User: The target is a glutathione S-transferase N-terminal domain-containing protein from Pseudomonadota, possibly just one domain of it.

Target sequence: MGTPCRILGKASSINVRKVLWTCEELDLSYQQEDWGSGFQSTHSPEFLALNPNAQVPVLIDDAGALWESNSICRYLANLHPGSGLLPIAPRARALVEQWMDWQGTQ

Starting 80-residue minibinder: MRAKLRIRRRALRRERRRRGGGGSPRDERMLEAAERALEEYKDSEYLRSILWVILLVIADVFPDLAEEIFDEFKELRRRR

What is the site like?

Model: The target offers a hydrophobic surface including Trp21, Leu85, Trp99, Met100 and Trp102, bordered by charged Arg17, Lys18, Glu24 and Glu25. Every structure and outcome here is a computed prediction, with no binding measured.

User: How does p.Ala33Trp + p.Trp52Leu fare, in binder helices 2 and 3?

Model: It ranks far lower than the start. Binder Trp52 originally nestles among target Trp21, Cys73, Leu85 and Met100, while Ala33 meets target Trp99. The mutant cannot be placed reliably, so a cavity at 52 and crowding at 33 are only possibilities.

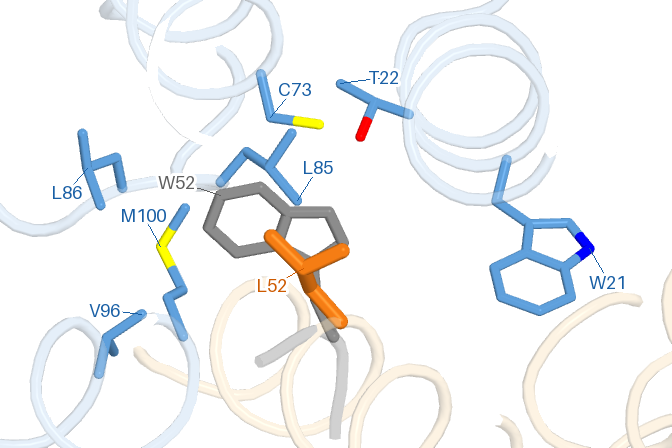
Binder p.Trp52Leu, old side chain gray and new orange, with target Trp21, Cys73 and Leu85 in blue. Dashes in these pictures mark polar contacts in a single prediction; the discussion ignores those that don't recur across predictions.

User: And p.Val53Leu + p.Asp71Asn, in helices 3 and 4?

Model: A predicted loss. Leu53 keeps target Val96 and Met100 but misses Trp99, and neutral Asn71 gives up the salt bridge to target Arg17. Either could be responsible.

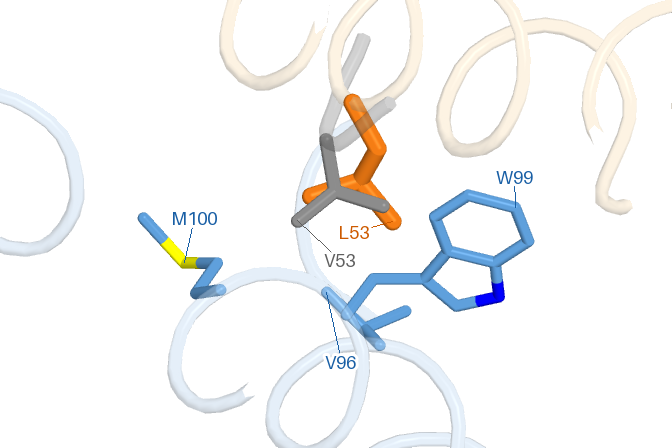
Binder p.Val53Leu with target Val96, Trp99 and Met100.

User: What about p.Lys4Met + p.Arg26Phe, in helices 1 and 2?

Model: The ranking hardly moves. Met4 drops a salt bridge to target Glu25, and Phe26 touches target Trp102 without arginine's hydrogen bond to its backbone. New contacts elsewhere may compensate. The start remains the working design.

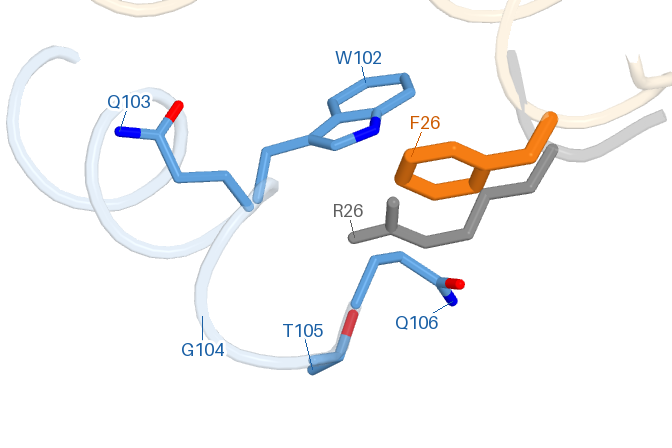
Binder p.Arg26Phe with target Trp102 and Gln106.

User: And p.Val53Ile + p.Leu56Lys, both in helix 3?

Model: The predicted loss is large, and no dependable binding arrangement emerges. Binder Leu56 lies against target Lys18 and Cys73, so lysine might bury a charge beside another positive one, though its effect is not separated from Ile53's.

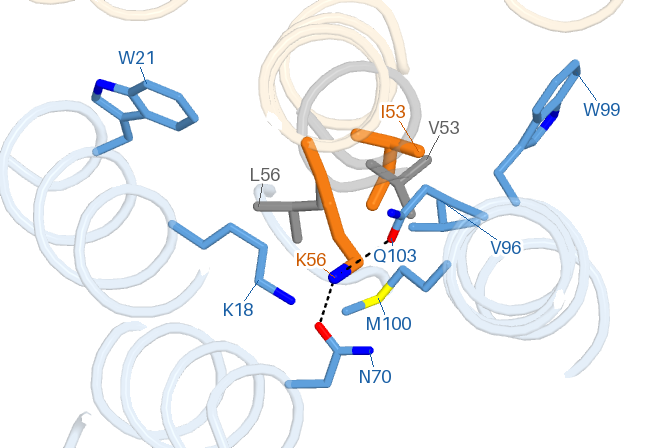
Binder p.Val53Ile + p.Leu56Lys with target Lys18, Val96 and Met100.

User: What does p.Lys4Arg + p.Ala34Leu do, in helices 1 and 2?

Model: It ranks higher and becomes the working design. Arg4 preserves the salt bridge to target Glu25. Where Ala34 only grazes target Trp99, leucine rests against both Trp99 and Trp102. Covering those rings plausibly helps, though arginine may contribute.

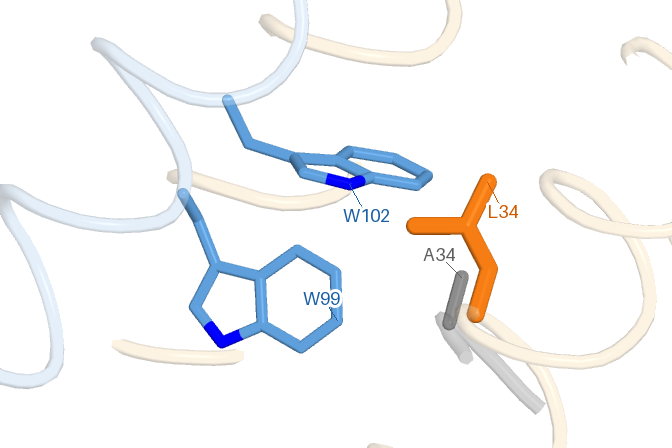
Binder p.Ala34Leu with target Trp99 and Trp102.

User: From there, p.Trp52Leu + p.Val53Trp in helix 3?

Model: This mutant ranks far lower. Leu52 loses the hydrogen bond to target Thr22 and most of the pocket, touching only Glu25 and Leu85. Binder Trp53 reaches target Cys73 and Leu85, but moving the ring along the helix apparently cannot compensate.

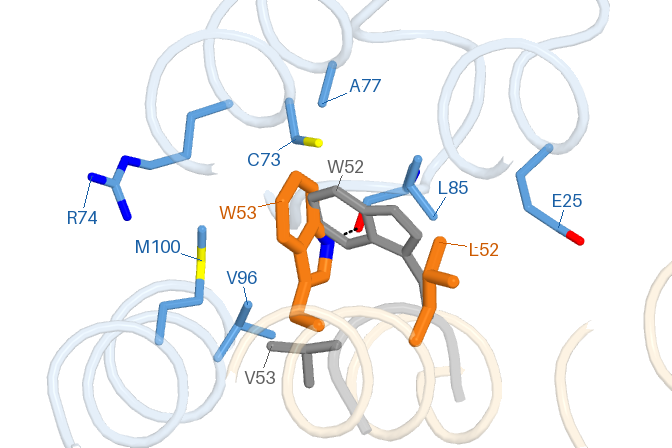
Binder p.Trp52Leu + p.Val53Trp with target Glu25, Cys73 and Leu85.

User: And p.Ala59Phe + p.Glu67Pro, in helices 3 and 4?

Model: A large predicted loss. Phe59 trades target Ile14 for Arg17, while Pro67 forfeits the salt bridge to that arginine. The ring may crowd a close approach, and proline, lacking a backbone amide hydrogen, may disturb its helix.

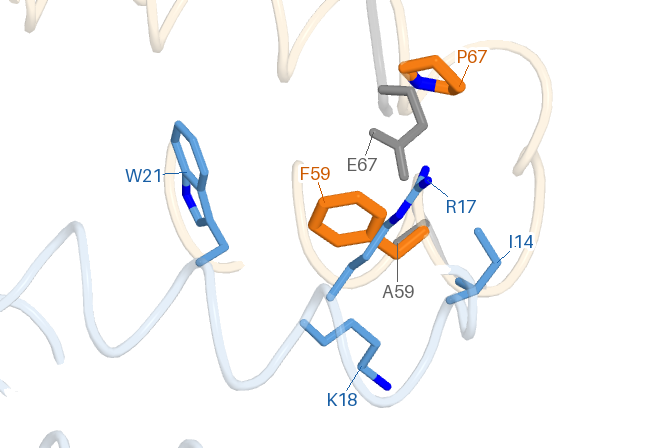
Binder p.Ala59Phe + p.Glu67Pro with target Ile14, Arg17 and Lys18.

User: How about p.Ala37Glu + p.Pro63Asp, in helices 2 and 4?

Model: It ranks far lower. Glu37 adds a hydrogen bond to target Trp99 and Asp63 still meets target Ile14, but binder Ala33 and Leu34 lose target Trp102. Charges may be costly against these nonpolar neighbours.

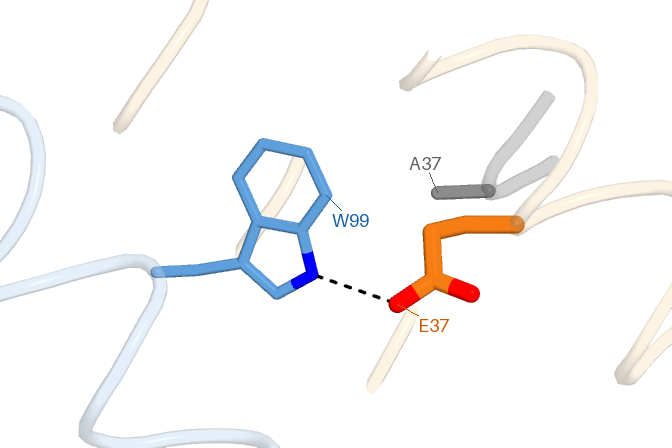
Binder p.Ala37Glu with target Trp99.

User: And p.Arg26Gln + p.Phe70Arg, in the same helices?

Model: That ranks lower. Gln26 lets go of target Gln106. Arg70 keeps target Trp21 and forms a salt bridge with Glu24, which seemingly cannot offset losses that also include packing against target Trp102.

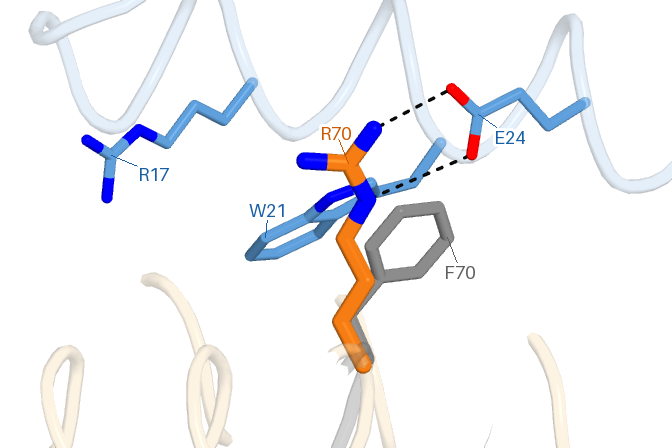
Binder p.Phe70Arg with target Arg17, Trp21 and Glu24.

User: What of p.Val57Ile + p.Phe73Leu, in helices 3 and 4?

Model: A predicted gain, and both are carried forward. Ile57, one carbon larger, retains target Trp99 and Trp102 and adds Gln103. Leu73 settles against target Trp21, whereas phenylalanine merely brushes Glu25. Both may improve the fit.

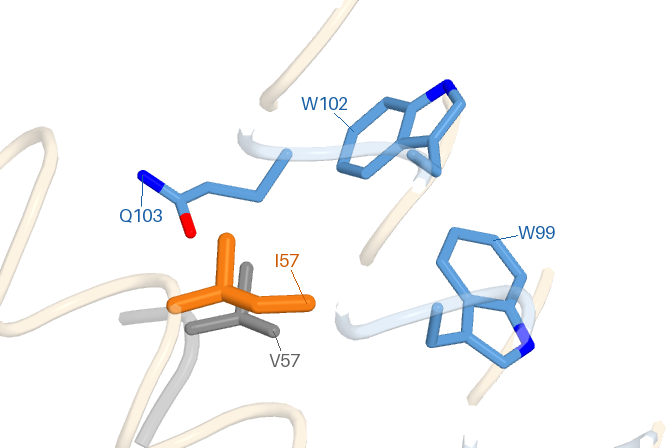
Binder p.Val57Ile with target Trp99, Trp102 and Gln103.

User: And p.Glu67Gly + p.Leu73Arg, both in helix 4?

Model: The pair ranks lower. Gly67 surrenders contact with target Ile14 and the Arg17 salt bridge, and may loosen the helix. Arg73 exchanges packing against target Trp21 for a salt bridge to Glu25.

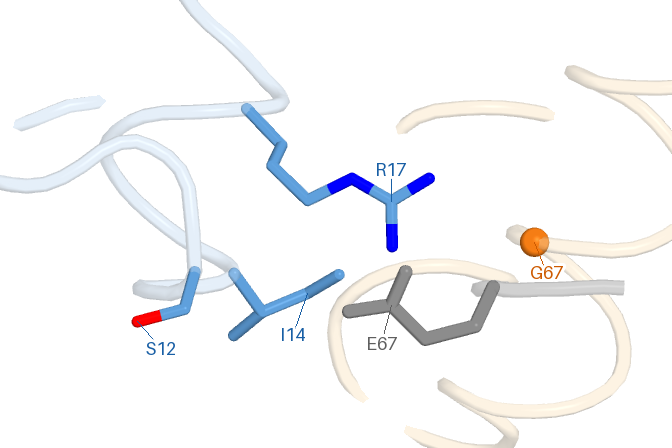
Binder p.Glu67Gly with target Ile14 and Arg17.

User: What happens with p.Arg26Tyr + p.Ala59Phe, in helices 2 and 3?

Model: There is a large predicted loss. Tyr26 scarcely reaches target Gln106. Phe59 adds contact with target Arg17, while binder Phe70 and Asp71 lose theirs. Both Phe59 mutants fall sharply, suggesting limited room, though neither isolates that mutation.

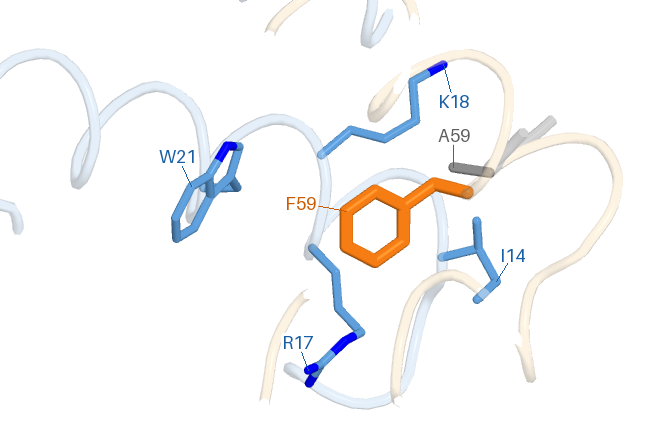
Binder p.Ala59Phe with target Ile14, Arg17 and Lys18.

User: And p.Ala33Ile + p.Glu67Met, in helices 2 and 4?

Model: It ranks about level, so neither is kept. Ile33 touches target Trp99 as well as Trp102. Met67 stays against target Ile14 and Arg17 without the salt bridge. The effects may cancel, or both be small.

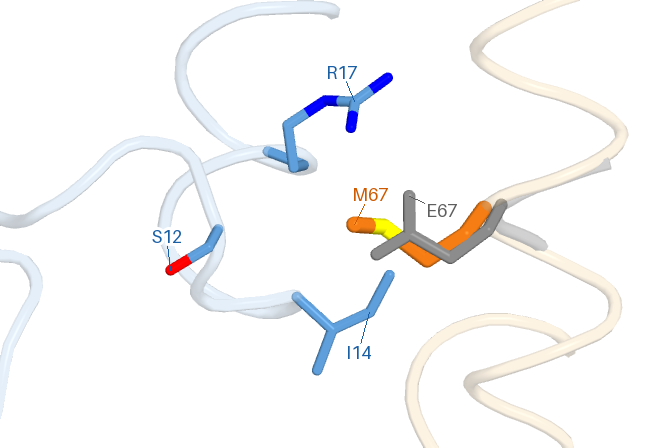
Binder p.Glu67Met with target Ile14 and Arg17.

User: How about p.Tyr46Phe + p.Trp52Phe, in a loop and helix 3?

Model: This ranks higher, and both join the working design. Phe46 keeps target Pro87 and Ala92. Phe52 loses target Met100 and the Thr22 hydrogen bond but gains Trp21 and Ala77. The pocket seems to accept a smaller aromatic ring, although the credit cannot be divided.

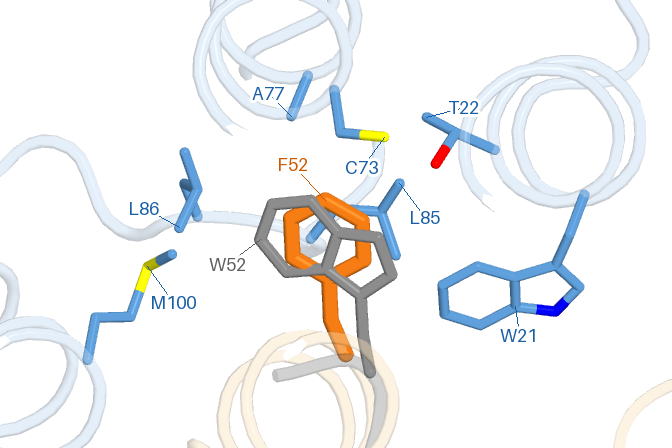
Binder p.Trp52Phe with target Trp21, Thr22, Ala77 and Leu85.

User: And p.Ser49Gly + p.Ala59Ile, in helix 3?

Model: It ranks far lower. Ser49 hydrogen-bonds to the target backbone at Gly84 and Leu85; glycine bonds only to Gly84. Ile59 loses target Ile14, and binder Phe52 loses target Trp21 and Cys73, hinting that the helix shifts.

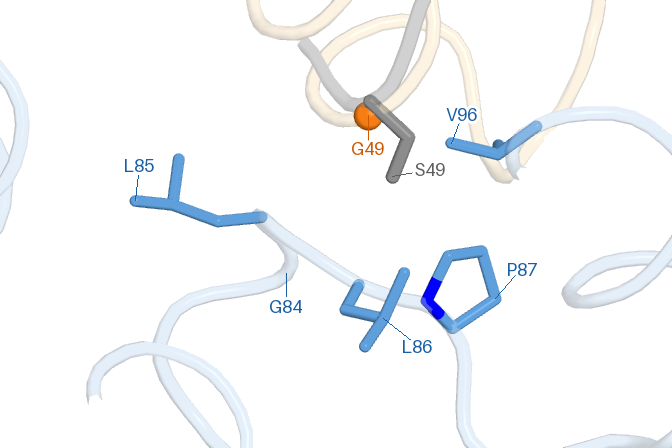
Binder p.Ser49Gly with target Gly84, Leu85 and Val96.

User: What about p.Asp60Glu + p.Arg77Lys, in helices 3 and 4?

Model: The result is a predicted loss. Glu60 keeps the salt bridge to target Lys18, but the longer side chain approaches target Glu68, which may repel it. Lys77 retains salt bridges to target Glu24 and Asp27, with less packing.

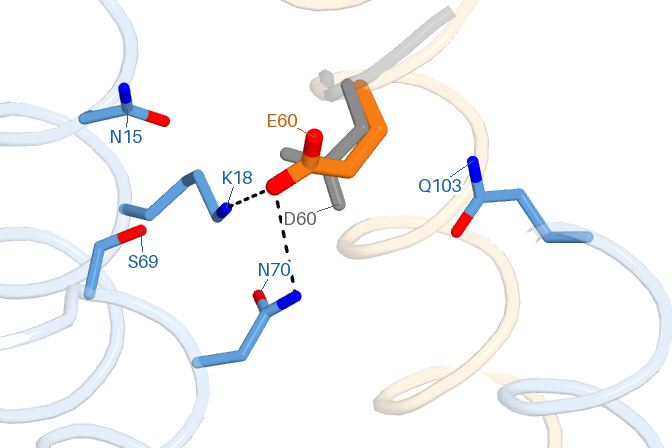
Binder p.Asp60Glu with target Lys18, Asn70 and Gln103.

User: And p.Phe70Gln + p.Arg77Lys, in helix 4?

Model: Here the predicted loss is large. Binder Phe70 spans target Ile14, Arg17, Lys18 and Trp21; glutamine keeps only Trp21. Lys77 also loses its salt bridge to target Glu24. Removing the broad ring probably matters, but is not tested alone.

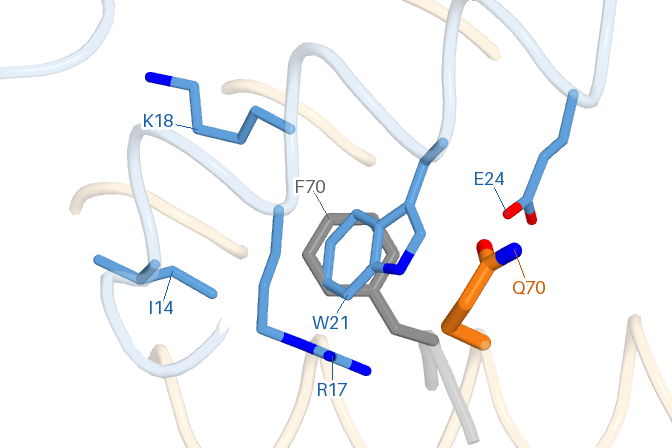
Binder p.Phe70Gln with target Ile14, Arg17, Lys18 and Trp21.

User: How does p.Leu34Glu + p.Phe70Leu fare, in helices 2 and 4?

Model: It ranks far lower, with no trustworthy placement to inspect. A charge beside target Trp102 could be to blame, as could reduced coverage around target Ile14 and Trp21.

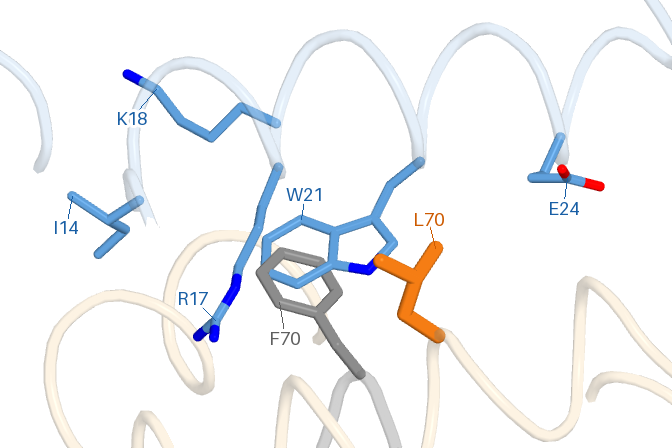
Binder p.Phe70Leu with target Ile14, Arg17 and Trp21.

User: And p.Ala33Gly + p.Asp60Asn, in helices 2 and 3?

Model: A large predicted loss. Asn60 loses the salt bridge to target Lys18 and hydrogen bonds to target Asn70 and Gln103. Gly33 retains little of alanine's contact with target Trp102. Lost charge and a more flexible helix could both contribute.

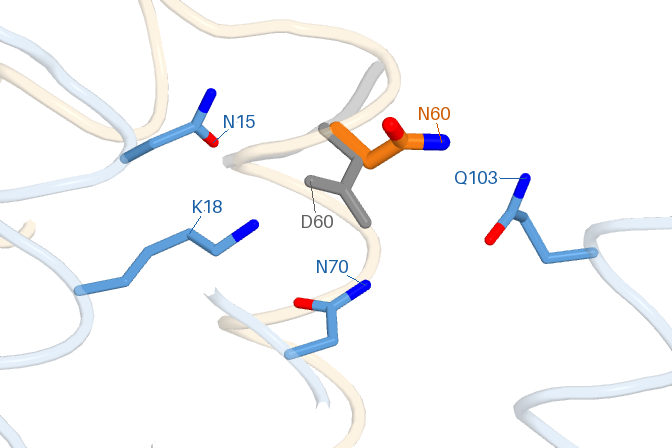
Binder p.Asp60Asn with target Lys18, Asn70 and Gln103.

User: Which design comes out best overall?

Model: The one carrying p.Lys4Arg + p.Ala34Leu + p.Tyr46Phe + p.Trp52Phe + p.Val57Ile + p.Phe73Leu. It ranks far higher than the start, with a confidently predicted interface.

Its sequence: MRARLRIRRRALRRERRRRGGGGSPRDERMLEALERALEEYKDSEFLRSILFVILLIIADVFPDLAEEIFDELKELRRRR

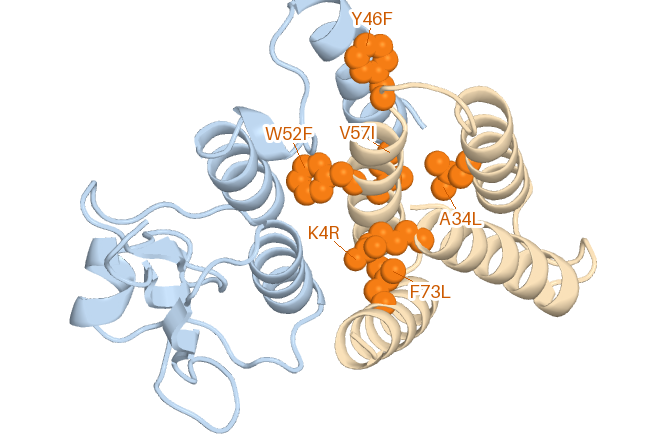
The final complex, target pale blue and binder pale orange, with changed side chains as orange spheres.

User: What does this target want from a binder?

Model: Since mutations come in pairs, individual preferences are inferences. The predictions favor a hydrophobic face on binder helix 3: an aromatic ring at 52 in the pocket around target Cys73 and Leu85, supported by Val53, Leu56 and Ile57. On either side, they favor nonpolar cover for the target's tryptophans, with binder Leu34 on Trp102, and binder Phe70 and Leu73 on Trp21.

Among polar contacts, they favor a short acid at binder 60 facing target Lys18, serine at 49 bonding to the target's loop backbone, and arginines at 4 and 77 facing target Glu24, Glu25 and Asp27. They disfavor mutants with leucine at binder 52, bulk at 59, charges at 34, 37, 56 or 63, or new glycines or prolines in the contacting helices.